# Minibinder variants against aminopyrimidine aminohydrolase

The target is aminopyrimidine aminohydrolase from Actinomycetes.

Target sequence: MGFTSELWESGAATYERIRVHPFVQGLTSGDLDRAAFRHYIAQDSHYLREYARALNVVAAKAPTPEGTALFGEHATNANAVERALHAGFLDELGGVDQPASPTTVAYTNFLLATAHTGSFAEGLAAVLPCYWIYARVGADLVDRSSPDPLYARWIATYGGDGFQKIVDDVLTVTDRHAEGLGPAERAAMLHHYATAARYEWMFWDAAHRRETWPIPLA

Starting minibinder: SDEEALKNFNKQMEEIYVFHYKRHTDLQKKAKTEENIEDVKELFSKFHSINANFHNEKGPFVSTKEEYEDLLEEAKEVFADLKKELLALEKKVN

Computed backbone of the complex, before any changes:
């Protein structure tokens, strides 16, 4: 069993909290409030722009040309996913223009700070939960999907074989790279993965509450 | 325009989805034998896998009116075949 099994276990309790979260359950039941979903998609658009930047930093630090190419391509693909979400959801939902919420800012700043200041391994661990947790949620839901066709479209995006393959490729790179790491760097990876997993839960929770800034701008 | 084509693509894909989802959930209620329950589950899973392919592997990589119209035509052909399987299963279950 590779190091990615240890990474998963470091966030497993958080994943269970995600799996049963009212936002996620509301997607598959069809009962999720449209306002919460609209808020989520608007925040996800902000998130994916910064996530693509974090992936480019990870790519720049990759120790092999193959790793550089992989994460560079994934940064480009994150922008394509963002465009599809925007065109397929936000324009249909009325194009609500919202600033990045406190949770979105905190999560994206964590990713960027870790990717910039840390090693390739540390940045990789920080970006991994967004791949892996989404793939697991999508795979768990895809056979039931949703009675709501809009929510079914979201589930189809992450439950499909294409996204599962993308995540498998990243897990392979992670396992291979971890073979050469010492215990301090592996511990840092576990910590960053677990932190990002907690931000994943917070991101859905914030959208469900339609989080705004408690001190609005003038 | 490209934006109008995207909206039409999404609308028609939604109509296809609602048609299949409703009939599959109706079949789940009607299936009594273990074989029929398994066949209904398998076809529903196949439907969702095909739907995911259009949203995950094809849709994000097109952007023009012509591309959306071509993708919609492809989807209609694929889901017409799936509809034949659905109707056959409905006869088996009823």
């Amino acid at each position: 069993m590779g190091f990615t099994s240890e990474l998963w276990e470091s966030g497993a309790a958080t994943y269970e909290r995600i799996r049963v979260h009212p936002f996620v359950q509301g997607l598959t039941s069809g009962d999720l409030d449209r306002a919460a979903f609209r808020h989520y998609i608007a925040q996800d658009s902000h998130y994916l722009r910064e996530y693509a930047r974090a992936l480019n930093v990870v790519a720049a630090k990759a120790p092999t040309p193959e790793g550089t190419a992989l994460f560079g391509e994934h940064a480009t693909n994150a922008n394509a996913v963002e465009r599809a979400l925007h065109a397929g959801f936000l324009d249909e939902l009325g194009g609500v223009d919202q600033p990045a919420s406190p949770t979105t800012v905190a999560y994206t700043n964590f990713l960027l700070a870790t990717a910039h200041t840390g090693s390739f391994a540390e940045g990789l661990a920080a970006v991994l939960p967004c791949y892996w947790i989404y793939a697991r949620v999508g795979a768990d839901l895809v056979d039931r999907s949703s009675p709501d066709p809009l929510y079914a479209r979201w589930i189809a995006t992450y439950g499909g074989d294409g996204f599962q393959k993308i995540v498998d490729d990243v897990l392979t790179v992670t396992d291979r790279h971890a073979e050469g790491l010492g215990p301090a760097e592996r511990a840092a990876m576990l910590h960053h993965y677990a932190t990002a997993a907690r931000y994943e839960w917070m991101f859905w929770d914030a959208a469900h509450r339609r989080e705004t800034w408690p001190i609005p701008l003038a | 325009s490209d934006e109008e084509a995207l909206k039409n693509f999404n609308k028609q894909m939604e109509e296809i989805y609602v048609f299949h989802y409703k009939r599959h959930t109706d079949l789940q209620k009607k299936a009594k034998t273990e074989e029929n329950i398994e066949d209904v589950k398998e076809l529903f899973s196949k439907f969702h896998s095909i739907n995911a392919n259009f949203h995950n592997e094809k849709g994000p990589f097109v952007s023009t009116k012509e591309e959306y119209e071509d993708l919609l035509e492809e989807a209609k052909e694929v889901f017409a075949d799936l509809k034949k399987e659905l109707l056959a299963l409905e006869k088996k279950v009823n």

All structures and effects on binding described here are computed predictions, not measurements.

## 1. Asn51→His and Asn56→Phe

With Asn51→His and Asn56→Phe, both in helix 2, the binder is predicted to bind far more weakly. Originally, Asn51 grazes target Ala156 and Asn56 rests against target Thr157. The variant cannot be placed reliably on the target, so its contacts are unknown and neither mutation can be singled out. The starting sequence remains the working design.

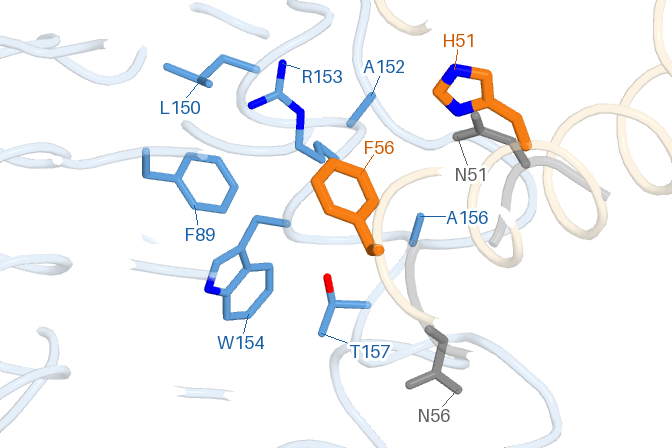
Asn51→His and Asn56→Phe overlaid on the earlier pose, with old side chains gray, new ones orange, and target residues, including Arg153, Ala156 and Thr157, blue. The close-ups each come from a single predicted structure, whose polar contacts are dashed; the discussion ignores those that don't recur across predictions.

## 2. Asn56→Ser

Asn56→Ser is predicted to strengthen binding greatly and enters the working design. Where asparagine lay against target Thr157, serine sits on target Gly160 and hydrogen-bonds to the backbone of Gly160 and Gly162. Nearby, binder Asn53 gains a hydrogen bond to the backbone of target Asp161, while binder Glu57 loses its bond to Gly162. Glycines leave the main chain exposed, which probably suits a short hydroxyl side chain that can approach closely.

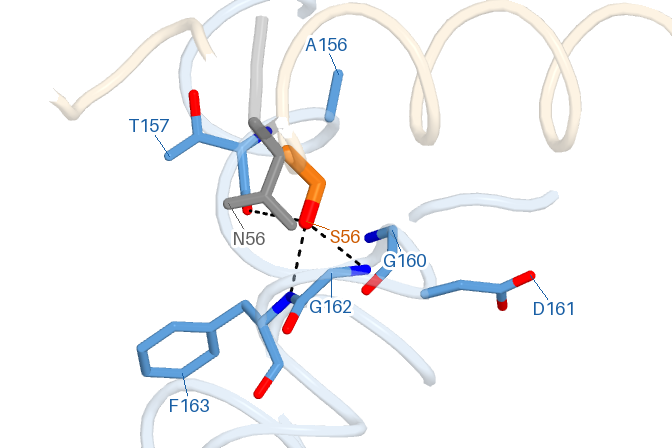
Asn56→Ser beside target Thr157, Gly160, Asp161 and Gly162.

## 3. Ser49→His and Gly59→Met

Predicted binding is essentially unchanged by Ser49→His with Gly59→Met, and the pair is set aside. In helix 2, Ser49 has no stable partner, whereas His49 hydrogen-bonds to target Asp143, as binder Ser45 now does. Loop position 59 makes no lasting contact with either side chain. The new bonds may only repay the cost of displacing water.

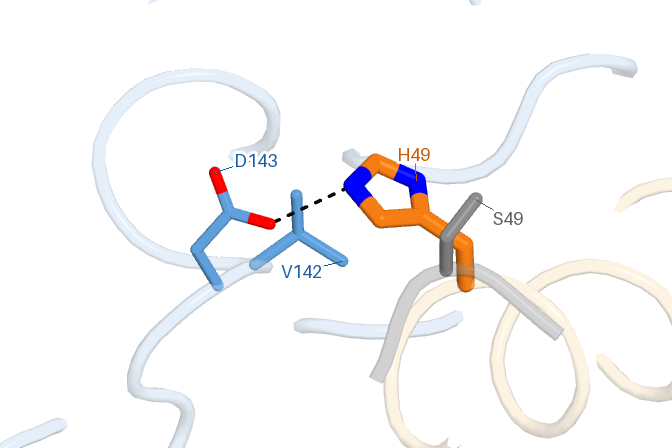
Ser49→His near target Val142 and Asp143.

## 4. Ser49→His and Pro60→Phe

Combining Ser49→His with Pro60→Phe gives higher predicted affinity, and both are carried forward. His49 again bonds to target Asp143. In the binder's loop, Pro60 touches target Thr157, but Phe60 reaches a hydrophobic patch formed by target Val81, Phe163 and Ile166. Since His49 brings no evident gain in variant 3, covering this patch is the likelier cause, although the pair does not isolate it.

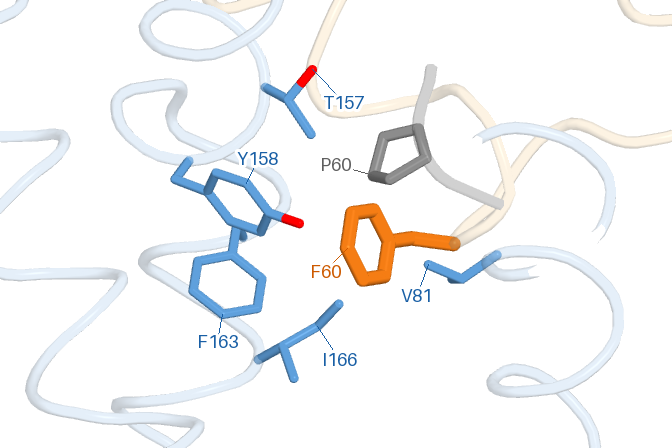
Pro60→Phe among target Val81, Thr157, Phe163 and Ile166, with the old binder overlaid on the new pose.

## 5. Ala52→Phe and His55→Val

Ala52→Phe with His55→Val is computed to be strongly unfavorable, and neither helix 2 mutation is kept. Ala52 touches only target Ala156, while Phe52 also meets Val142, Ser145, Ile155, Gly159 and Gly160. Val55 retains histidine's contacts with target Arg153 and Ala156. However, the hydrogen bonds from binder His49 to target Asp143 and from binder Ser56 to target Gly162 disappear. The bulky ring may disturb the seating of the helix, though valine could also contribute.

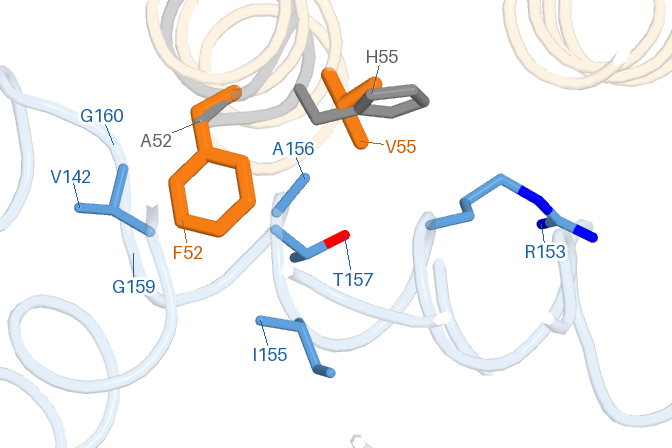
Ala52→Phe and His55→Val facing target Val142, Arg153, Ala156 and Gly160.

## 6. Ser56→Met

Ser56→Met is predicted to weaken binding, so serine stays. Methionine lies against target Gly162 and Phe163 but has no hydroxyl to bond with the Gly162 backbone. Binder Asn53 also loses packing and a hydrogen bond with target Asp161, and binder Phe60 parts from target Ile166. The longer side chain seems to cost its neighbors their fit.

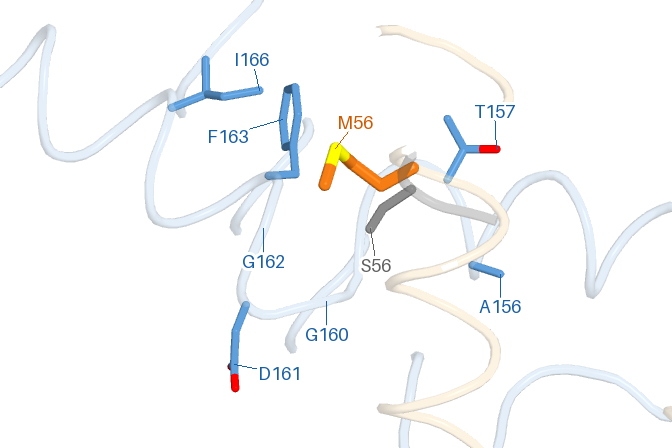
Ser56→Met with target Gly160, Asp161, Gly162, Phe163 and Ile166.

## 7. Phe60→Ile

Predicted affinity is lower with Phe60→Ile, and the working design keeps phenylalanine. Isoleucine gives up target Val81, Phe163 and Ile166 and settles on Thr157, as proline did. Hydrophobic character alone therefore appears insufficient: the patch probably calls for the reach and broad face of the aromatic ring.

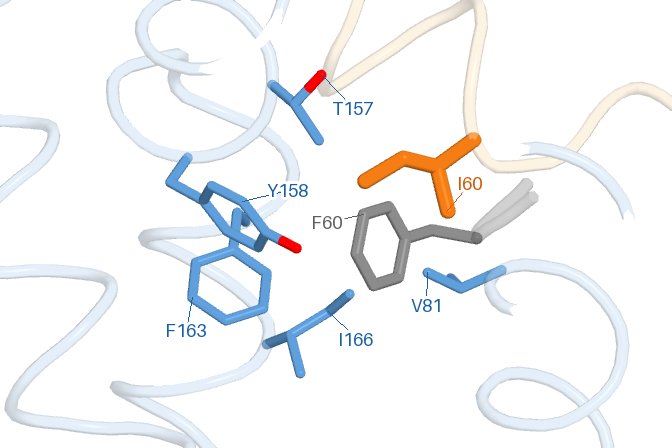
Phe60→Ile near target Val81, Thr157, Phe163 and Ile166.

## 8. His49→Tyr

His49→Tyr leaves predicted binding about the same and is not adopted. The hydrogen bond to target Asp143 disappears, and tyrosine finds no stable partner in its place. Together with variant 3, this suggests that the bond contributes little.

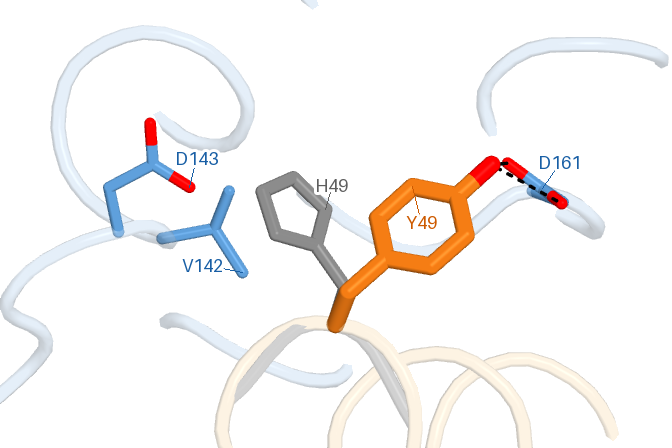
His49→Tyr with target Val142, Asp143 and Asp161.

## 9. Val18→Leu

Val18→Leu, in helix 1, is computed to be neutral, and valine is retained. Both side chains lean on target Pro149. Either aliphatic group seems adequate against the proline ring, and leucine's extra carbon reaches nothing new.

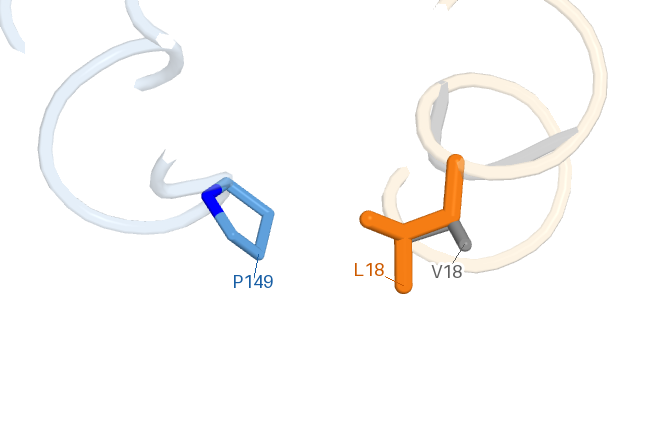
Val18→Leu beside target Pro149.

## 10. Tyr21→Lys and His55→Gln

The variant with Tyr21→Lys and His55→Gln is predicted to bind about as tightly as the working design, which stands. In helix 1, Tyr21 covers target loop residues Ser146 and Pro147, which Lys21 only brushes. Gln55 keeps histidine's contact with target Ala156 but not with Arg153. Binder Ser56 meanwhile exchanges its backbone partner, target Gly162, for Thr157 and Phe163. Neither ring appears essential, although offsetting effects cannot be excluded.

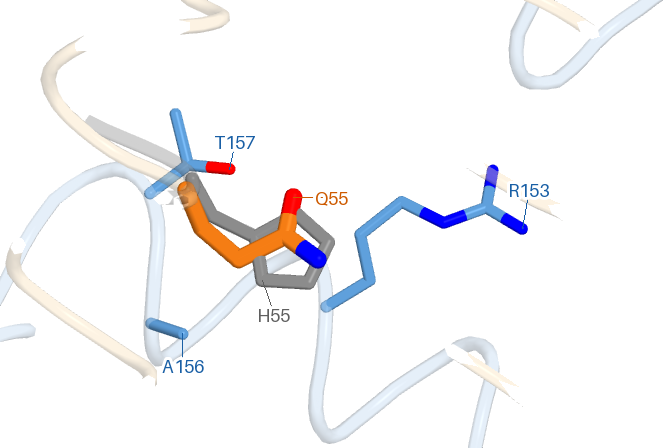
His55→Gln facing target Arg153, Ala156 and Thr157.

## 11. His55→Lys

Predicted binding is sharply reduced by His55→Lys, so histidine remains. Like glutamine, lysine touches target Ala156 and loses Arg153, so that loss alone is unlikely to explain the result. Charge is more plausible: histidine is mostly neutral and glutamine uncharged, whereas lysine brings a positive charge to a site beside the target's arginine.

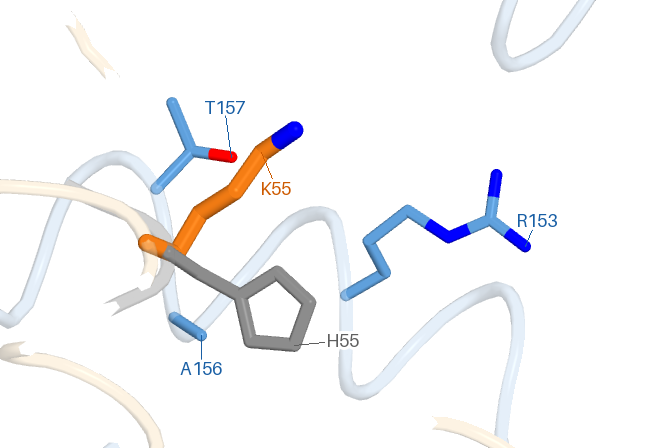
His55→Lys facing target Arg153, Ala156 and Thr157.

## 12. His48→Asn and Ser56→Asp

Together, His48→Asn and Ser56→Asp are computed to be unfavorable, and both are dropped. His48, in helix 2, lies across target Asp143, Arg144 and Ser145; asparagine trades that packing for a hydrogen bond to the Asp143 backbone. Asp56 preserves serine's contacts with target Gly160 and Gly162 but adds negative charge in the neighborhood of Asp161. The lost packing, the cost of partly burying a carboxylate, or both may be responsible.

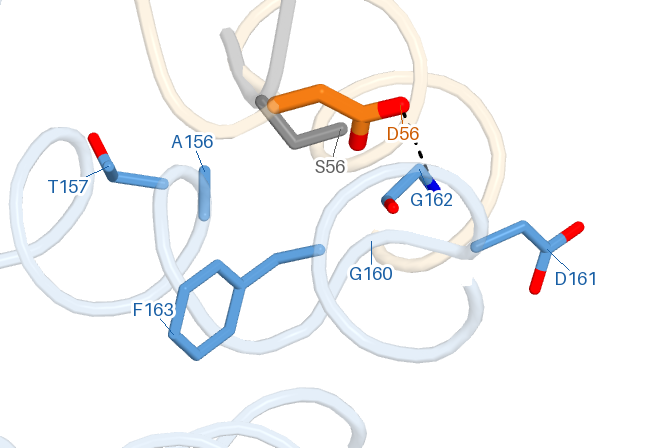
Ser56→Asp beside target Gly160, Asp161 and Gly162.

## 13. Phe61→Ser

Phe61→Ser makes no appreciable difference to predicted affinity and is not carried forward. From the binder's loop, Phe61 touches target Gly162 and Ile166, while serine engages nothing consistently. Binder Ser56 gains backbone hydrogen bonds to target Thr157 and Phe163, which may compensate. This ring seems more dispensable than its neighbor at position 60.

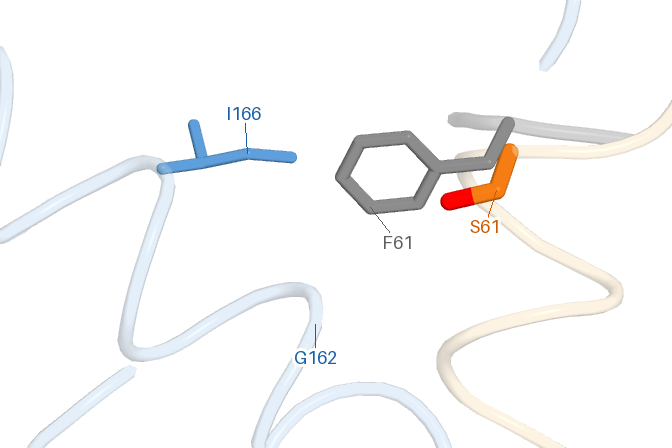
Phe61→Ser near target Gly162 and Ile166.

## 14. Asn10→Tyr and Asn53→Ile

Asn10→Tyr with Asn53→Ile is predicted to weaken binding greatly, and both asparagines stay. Position 10, in helix 1, contacts target Arg153 either way. In helix 2, Asn53 hydrogen-bonds to both the backbone and the side chain of target Asp161, which the isoleucine side chain cannot do. The binder shifts, and its Glu14 loses a salt bridge to target Arg153. Loss of the Asp161 bonds is a plausible cause, but the larger tyrosine may also displace the binder.

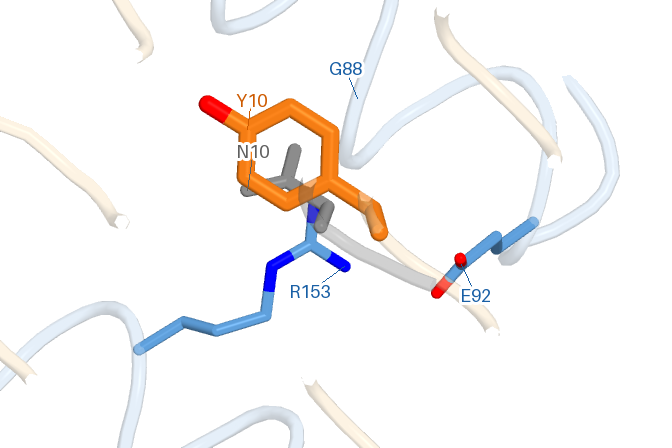
Asn10→Tyr among target Gly88, Glu92 and Arg153.

## 15. Tyr21→Ile and Asn53→Asp

With Tyr21→Ile and Asn53→Asp, predicted affinity is lower, and neither is kept. Ile21 loses tyrosine's contacts with target Ser146 and Pro147. Asp53 still touches target Asp161 and bonds to its backbone, but the side-chain hydrogen bond gives way to closely spaced negative charges. Because variant 10 tolerates losing Tyr21, repulsion is the likelier explanation, though neither mutation is tested alone.

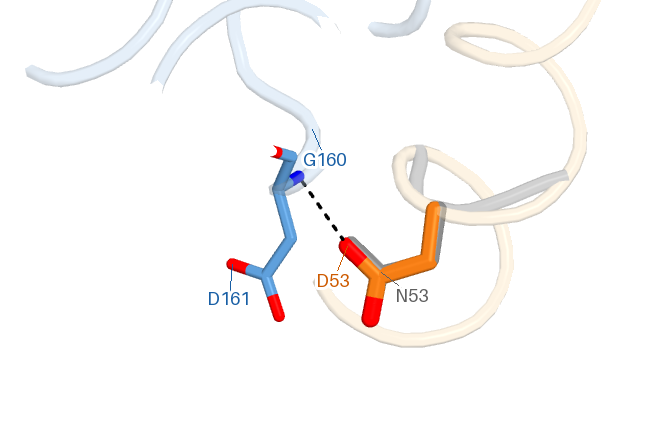
Asn53→Asp beside target Gly160 and Asp161.

## What the predictions favor

The best design overall is variant 4, which carries Ser49→His, Asn56→Ser and Pro60→Phe and is predicted to bind far more tightly than the start.

Final sequence: SDEEALKNFNKQMEEIYVFHYKRHTDLQKKAKTEENIEDVKELFSKFHHINANFHSEKGFFVSTKEEYEDLLEEAKEVFADLKKELLALEKKVN

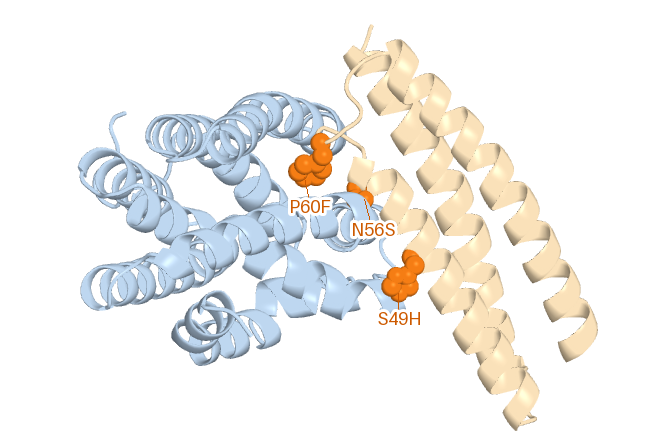
The final complex, with the target pale blue, the binder pale orange, and binder side chains His49, Ser56 and Phe60 as orange spheres.

The predictions favor a binder whose helix 2 and following loop fit closely against the target from Arg153 to Ile166. The clearest preferences are a small, uncharged hydrogen-bonding serine at binder position 56, against target Gly160 and Gly162, and an aromatic ring at 60 that reaches target Val81, Phe163 and Ile166. Binder position 55 favors a neutral polar residue beside target Arg153. Paired mutations suggest, less firmly, keeping the binder's Asn53 amide for target Asp161, its small Ala52 against target Ala156, and its His48 ring across target Asp143 to Ser145.

Binder positions 18, 21, 49, 59 and 61 appear more tolerant. The predictions disfavor lysine at 55, bulk at 56 and a shorter aliphatic side chain at 60, and probably also a large residue at 52 or an acidic or nonpolar one at 53.